# Tuning a nanobody against an FCP1 homology domain

The target is an FCP1 homology domain-containing protein from an unclassified member of the Elusimicrobiota, and the sequence used here may be just one domain of it. The site spans parts of two helices, a loop and the beginning of a strand.

Target sequence: MNIAIDIDDTVTAMPEFFKALTETFAKKGHQVHIVTSRAEVGENRKKTIEELSGLGVVFHKLYFLPTQSIAEETCPHQELDWYNKYLHQKVAYCLQNDISVYFDDDPKVIELFKKFAPKIKILQPVK

Starting nanobody: EVQLVESGGGVVQPGGSLRLSCVASRISIKHDSMAWYRQTPGNQRDWLATIVNTDITNYADSVKGRFTVSRDNAKNTVYLQMNSLRPEDTALYYCRDETNDYWGQGTLVTVSS

Residues are numbered sequentially along each chain, without an antibody numbering scheme. All structures and rankings here are computer predictions, and none has been checked by experiment. Each design is compared with the parent sequence, meaning the best one so far, and all substitutions are in the nanobody.

## 1. E98D

With E98D in CDR3, the design ranks about level with the parent sequence, which stays in place. The glutamate only grazes target Q31, H60 and K61, while the shorter aspartate forms a salt bridge with K61. The charges suit each other, but the pairing brings no clear gain.

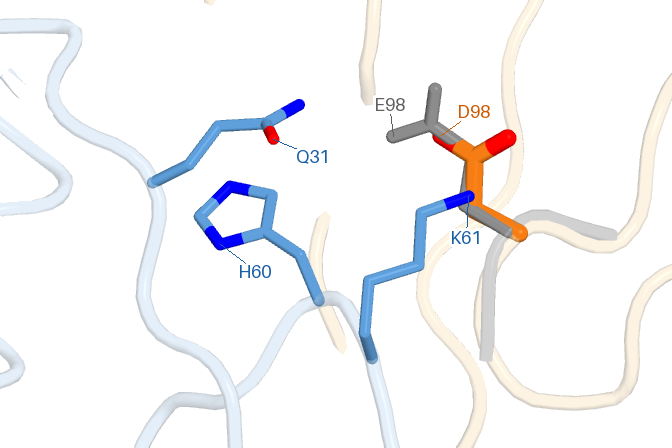
E98D near target Q31, H60 and K61, with the old side chain in gray, the new one in orange and target residues in blue. Only one of the repeated predictions is pictured each time, with dashes for its possible hydrogen bonds; a bond that most other predictions lack is treated as absent in the text.

## 2. N53R+T99Y

N53R+T99Y ranks far lower and cannot be placed reliably on the target. In CDR2, N53 hydrogen-bonds to target S53 and the backbone of V57 and F59. In CDR3, T99 rests against target I49 and F59 and hydrogen-bonds to the H60 backbone. Both replacements are much larger, and either could disrupt these close contacts.

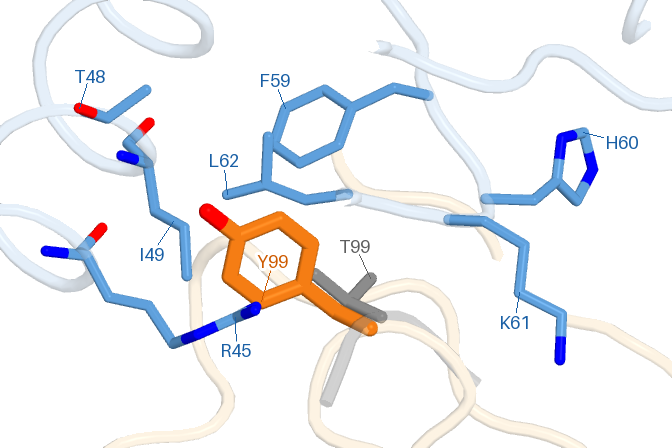
T99Y laid onto the parent's pose, near target I49, F59, H60 and L62.

## 3. T99S+N100V

The CDR3 pair T99S+N100V ranks lower. Serine still touches target I49 and makes a backbone hydrogen bond to R45, but loses threonine's contacts with F59 and H60. Valine cannot reproduce the hydrogen bond from N100 to target R45. Nanobody N53 also loses hold of target F59, and new contacts elsewhere with H60 and K61 apparently fail to compensate.

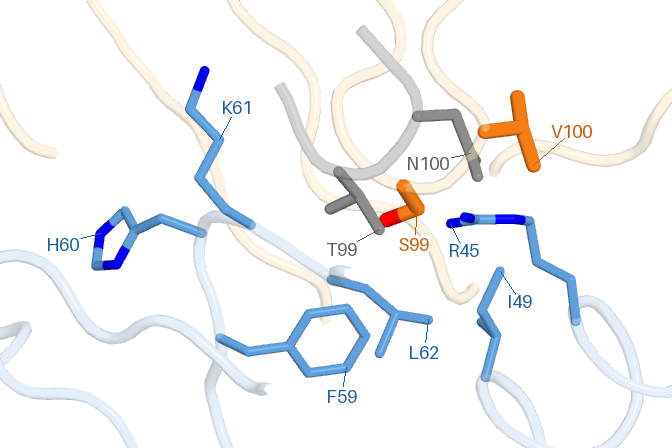
T99S+N100V beside target R45, I49, F59 and H60.

## 4. N53K+T54I

Combining N53K+T54I in CDR2 ranks far lower, with no dependable binding pose. Lysine can donate hydrogen bonds but, unlike asparagine's amide, cannot accept them, and isoleucine adds bulk where T54 meets target V58. Losing the N53 network is a plausible cause, though the two effects cannot be separated.

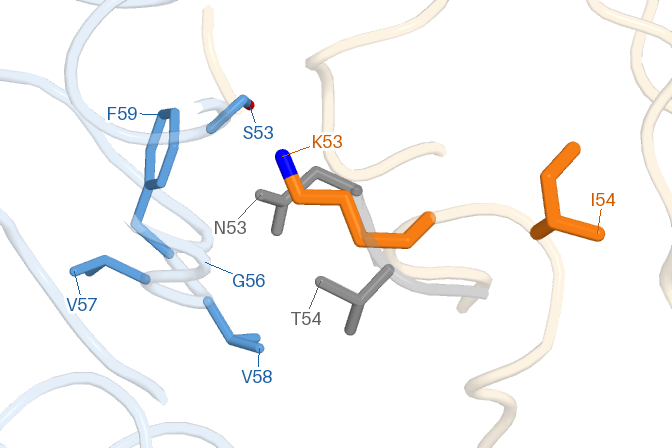
N53K+T54I laid onto the parent's pose, near target S53, V57, V58 and F59.

## 5. N100I

On its own, N100I ranks far lower and leaves the pose uncertain. As with valine, a branched hydrocarbon replaces the amide that hydrogen-bonds to target R45. This suggests that a polar partner suits the arginine here, although the contacts do not explain why the drop is so large.

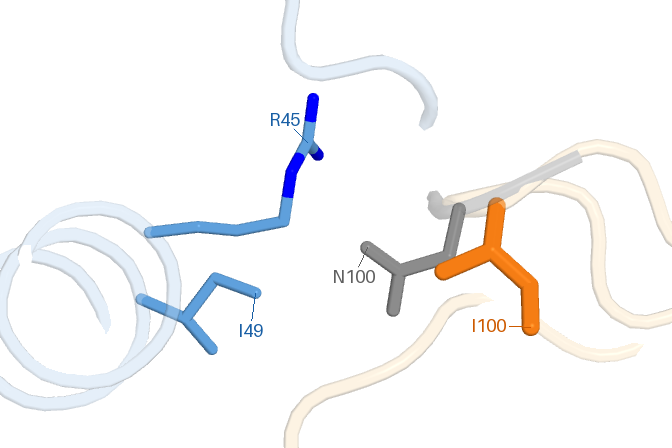
N100I next to target R45 and I49.

## 6. T99R

T99R also ranks far lower, and the nanobody no longer docks convincingly. Threonine lies against hydrophobic target I49 and F59, with R45 and K61 nearby. A long, positively charged side chain is probably a poor match for a greasy patch bordered by positive charges.

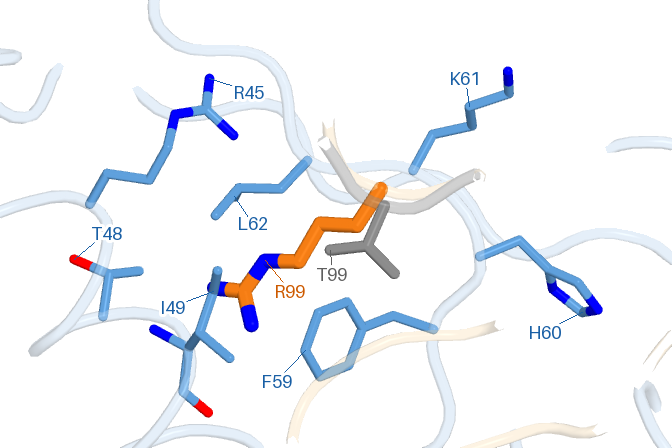
T99R laid onto the parent's pose, among target R45, I49, F59 and K61.

## 7. S33H+I56Q

The S33H+I56Q design ranks far lower, without a trustworthy pose. In CDR1, small S33 sits against target H60, while I56 in CDR2 covers target E23, A26 and K27 on a helix. Histidine may crowd the first spot, or glutamine may be too polar for the second.

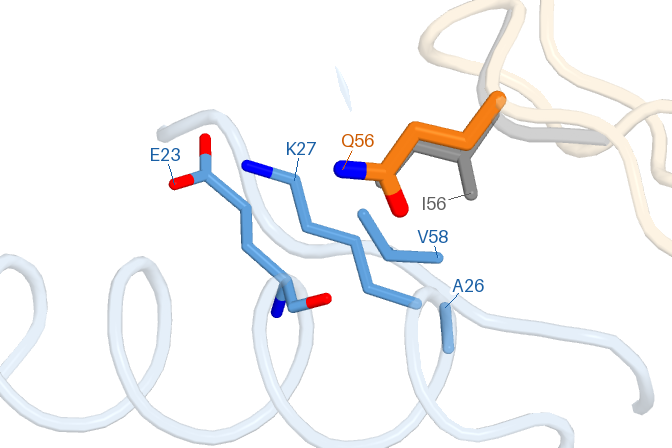
I56Q laid onto the parent's pose, near target E23, A26, K27 and V58.

## 8. T99N

T99N ranks lower than the parent sequence. Asparagine keeps contact with target I49 and F59 and makes a backbone hydrogen bond to R45, but the bonds to the H60 backbone disappear. As in design 3, nanobody N53 loses target F59 and nanobody H31 loses I49. A more polar residue at 99 seems to unsettle all three CDRs.

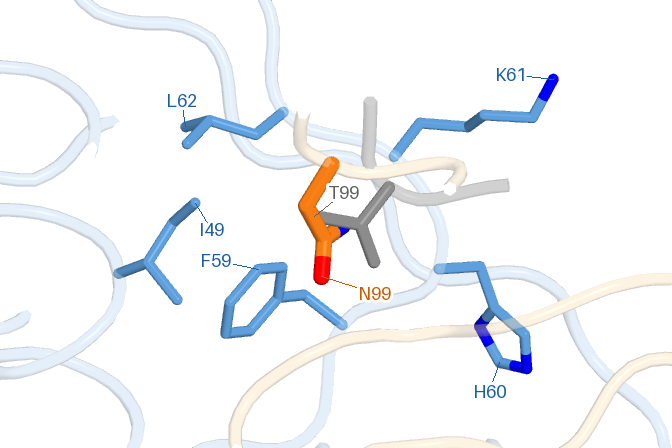
T99N beside target I49, F59 and H60.

## 9. S33D+R96E

Together, S33D+R96E ranks far lower and yields no reliable complex. R96 in CDR3 lies near the like charge of target K61, so reversing it looks attractive on paper. However, aspartate also puts a charge into the close contact between S33 and target H60, and either substitution could be responsible.

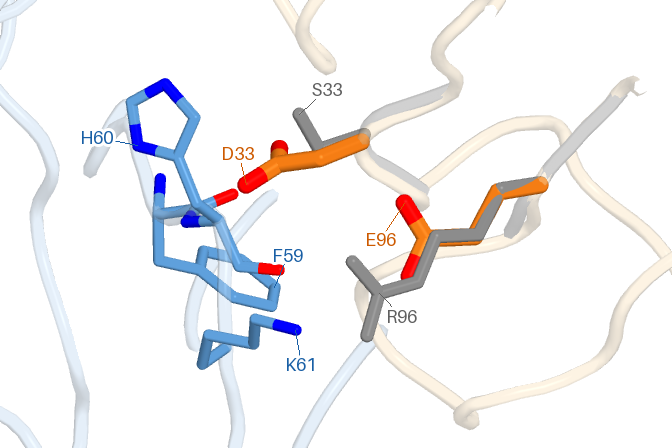
S33D+R96E laid onto the parent's pose, near target F59, H60 and K61.

## 10. T54Q

With T54Q, the design ranks far lower and its placement becomes doubtful. The threonine leans on target V58. Glutamine's polar amide has little to offer a valine, which may be why it fares badly here.

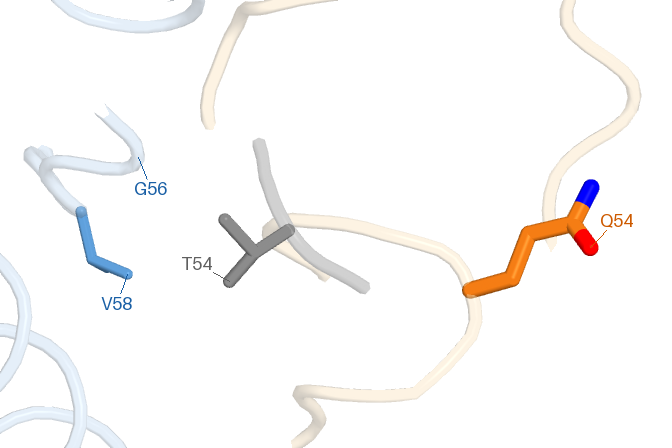
T54Q laid onto the parent's pose, near target G56 and V58.

## 11. V52T

V52T in CDR2 ranks higher and becomes the parent sequence. Threonine has nearly the shape of valine and keeps the same contacts with target V58 and H60, while nanobody I56 now reaches V58 too. That extra packing may help, but the contacts reveal no specific role for the new hydroxyl.

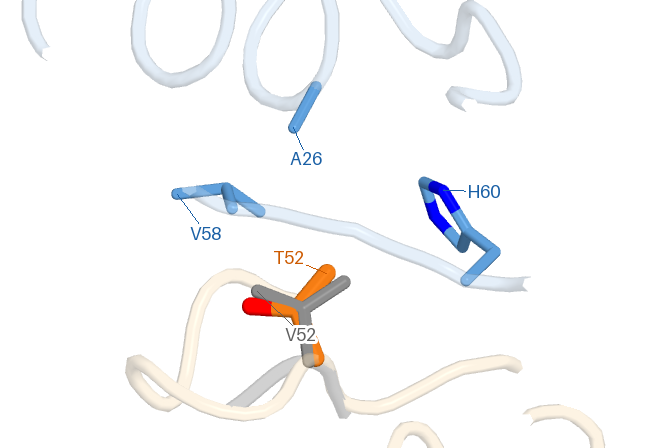
V52T with target A26, V58 and H60.

## 12. D32Y

In CDR1, D32Y ranks lower. Tyrosine settles against target I49, which the aspartate scarcely reaches. Meanwhile, nanobody T99 loses I49 and nanobody I56 loses target V58, so the ring may simply displace packing that is already useful.

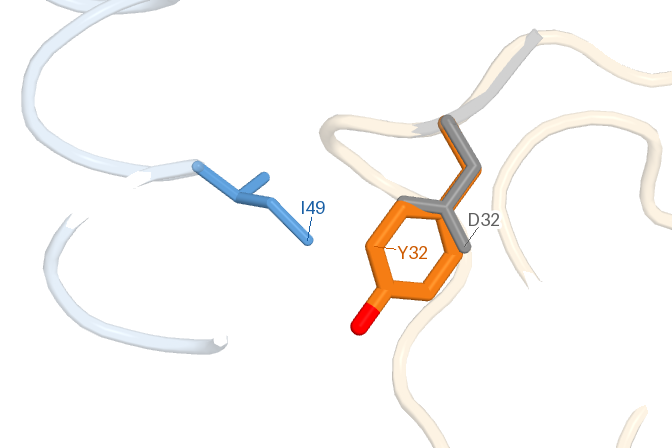
D32Y next to target I49.

## 13. E98A

Trimming the side chain with E98A ranks lower. In the current parent sequence, E98 forms a salt bridge with target K61, whereas alanine hardly reaches H60 or K61. Nanobody I56 also loses target V58. An acid probably suits this lysine, consistent with aspartate being tolerated in design 1.

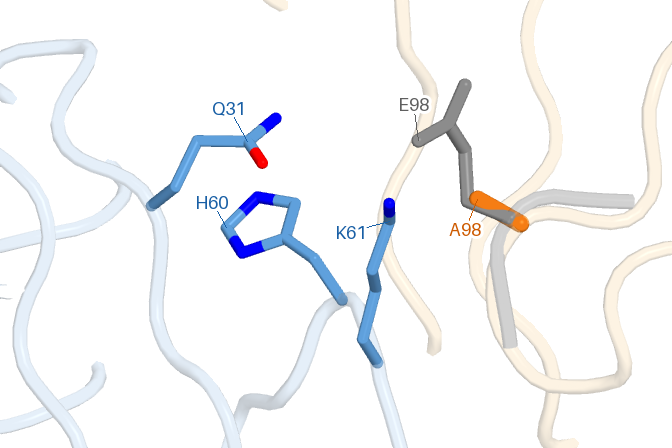
E98A near target Q31, H60 and K61.

## 14. I56Y+E98M

I56Y+E98M ranks far lower, and no credible pose emerges. Tyrosine brings a large ring to where I56 fits against target E23, A26, K27 and V58, and methionine gives up the salt bridge to K61. Crowding, the lost charge or both could account for the result.

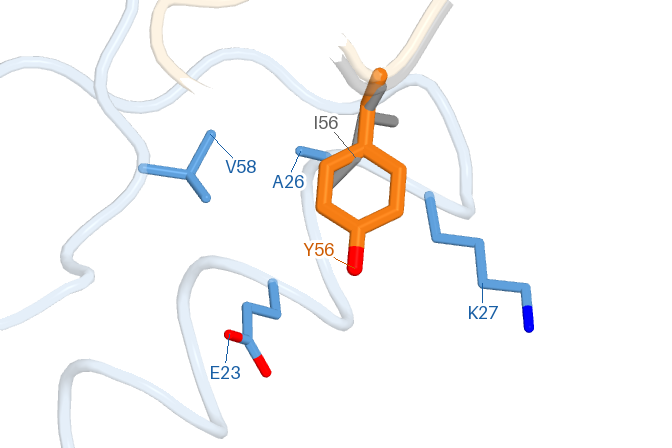
I56Y beside target E23, A26, K27 and V58.

## 15. S33D+E98D

The pair S33D+E98D ranks far lower, again without a well-defined pose. Aspartate at 98 could still pair with target K61, and it is harmless alone in design 1, albeit in an earlier parent. Suspicion therefore falls on S33D, shared with design 9, which places a larger, charged group against target H60.

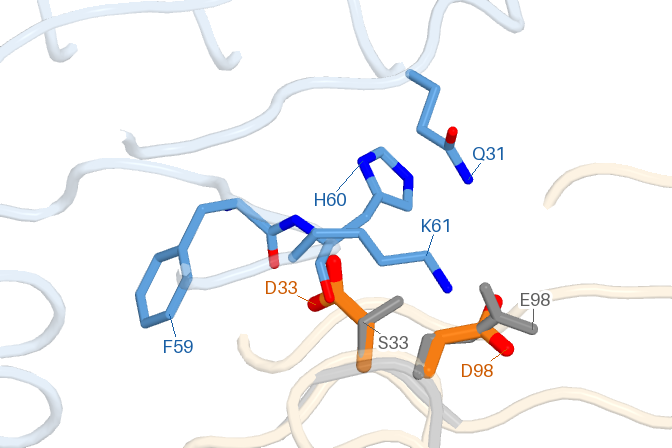
S33D+E98D laid onto the parent's pose, near target Q31, F59, H60 and K61.

## 16. T52S+N58D

T52S+N58D in CDR2 ranks far lower and leaves the docking unresolved. Serine removes a methyl group from the residue touching target V58 and H60. N58 hydrogen-bonds to the backbone of target A26 and G29, and aspartate lacks its ability to donate such bonds. Either loss could matter.

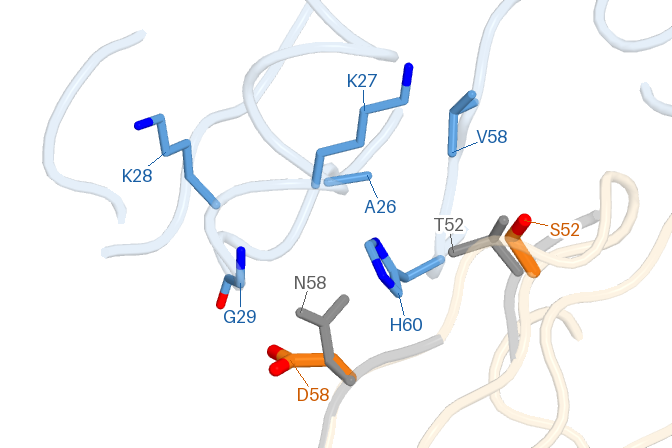
T52S+N58D laid onto the parent's pose, near target A26, G29, V58 and H60.

## 17. H31L+T99F

H31L+T99F ranks higher, and both substitutions enter the parent sequence. Phenylalanine spreads across target I49, F59, H60, K61 and L62, keeping a backbone hydrogen bond to R45 but giving up threonine's bonds to the H60 backbone. In CDR1, leucine trades histidine's contacts with target I49 and S53, including a hydrogen bond, for contact with E50.

Nanobody T50 and N58 now engage target H60, while N100 loses its bond to R45. A nonpolar ring on this largely hydrophobic patch is an appealing explanation, but neither substitution is tested alone.

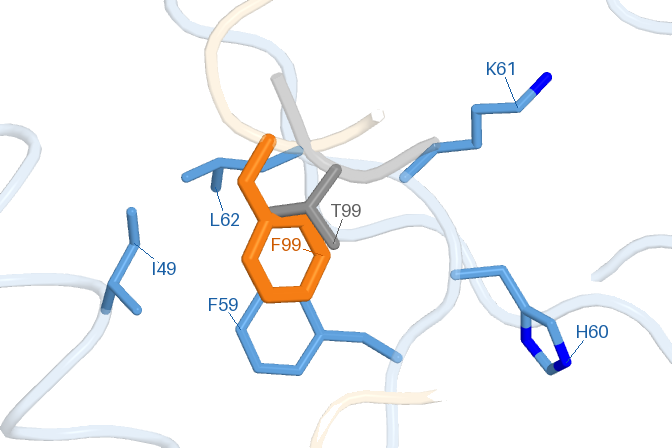
T99F among target I49, F59, H60, K61 and L62.

## 18. E98W

With E98W, the design ranks lower. The glutamate now rests against target K61, and tryptophan touches both K61 and H60. Nanobody L31 gains target I49 and S53, but nanobody T50 loses H60. As with alanine, removing the negative charge beside the lysine may be the cost, and added bulk does not make up for it.

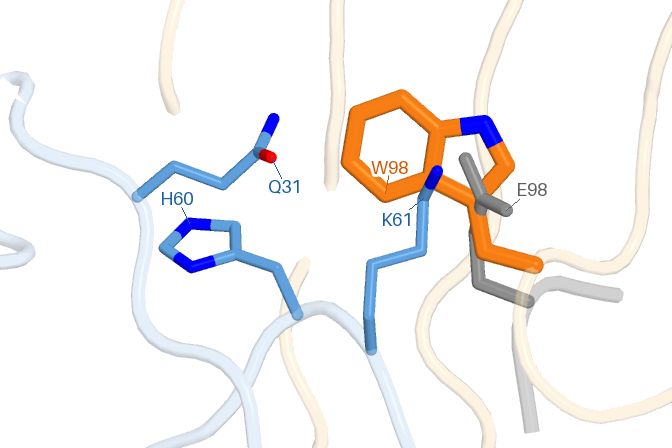
E98W near target Q31, H60 and K61.

## 19. T54L

T54L ranks higher and is carried forward. Leucine keeps threonine's contact with target V58 and extends to S53 and G56, while nanobody L31 also gains S53. Given the result with similarly sized glutamine, nonpolar character probably matters more than reach alone. The isoleucine in design 4 says little, since it comes with N53K.

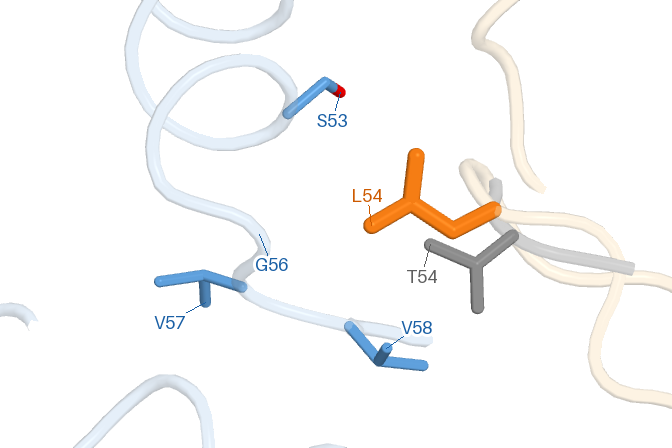
T54L against target S53, G56, V57 and V58.

## The final design

The best design overall is H31L+V52T+T54L+T99F. It ranks far higher than the starting nanobody, and its interface is predicted with confidence.

Final sequence: EVQLVESGGGVVQPGGSLRLSCVASRISIKLDSMAWYRQTPGNQRDWLATITNLDITNYADSVKGRFTVSRDNAKNTVYLQMNSLRPEDTALYYCRDEFNDYWGQGTLVTVSS

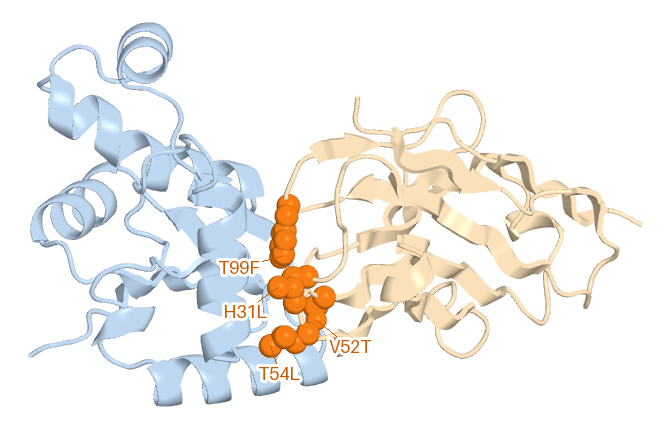
The final complex, with the target in pale blue, the nanobody in pale orange and the side chains that differ from the start as orange spheres.

## What this target wants

The predictions favor nonpolar coverage of two target patches. Around V58, nanobody L54 and I56 provide aliphatic packing, with compact T52 alongside. Around I49, F59 and L62, the favored residue is F99, arriving together with L31 against the nearby helix.

They also favor keeping the polar contacts around these patches. Nanobody N53 hydrogen-bonds to target S53 and the loop backbone, N58 to the A26 backbone and H60, and small S33 to the H60 backbone. All three are changed only in pairs, so their individual importance is inferred. Position 98 prefers an acid beside target K61, and N100 is worth retaining, although its bond to R45 is absent from the final model.

The substitutions to avoid are arginine or asparagine at 99, glutamine at 54, isoleucine at 100, tyrosine at 32, alanine or tryptophan at 98, and probably anything larger or charged at 33. In these predictions, a new contact is no guarantee of a higher rank, especially when neighboring residues lose theirs.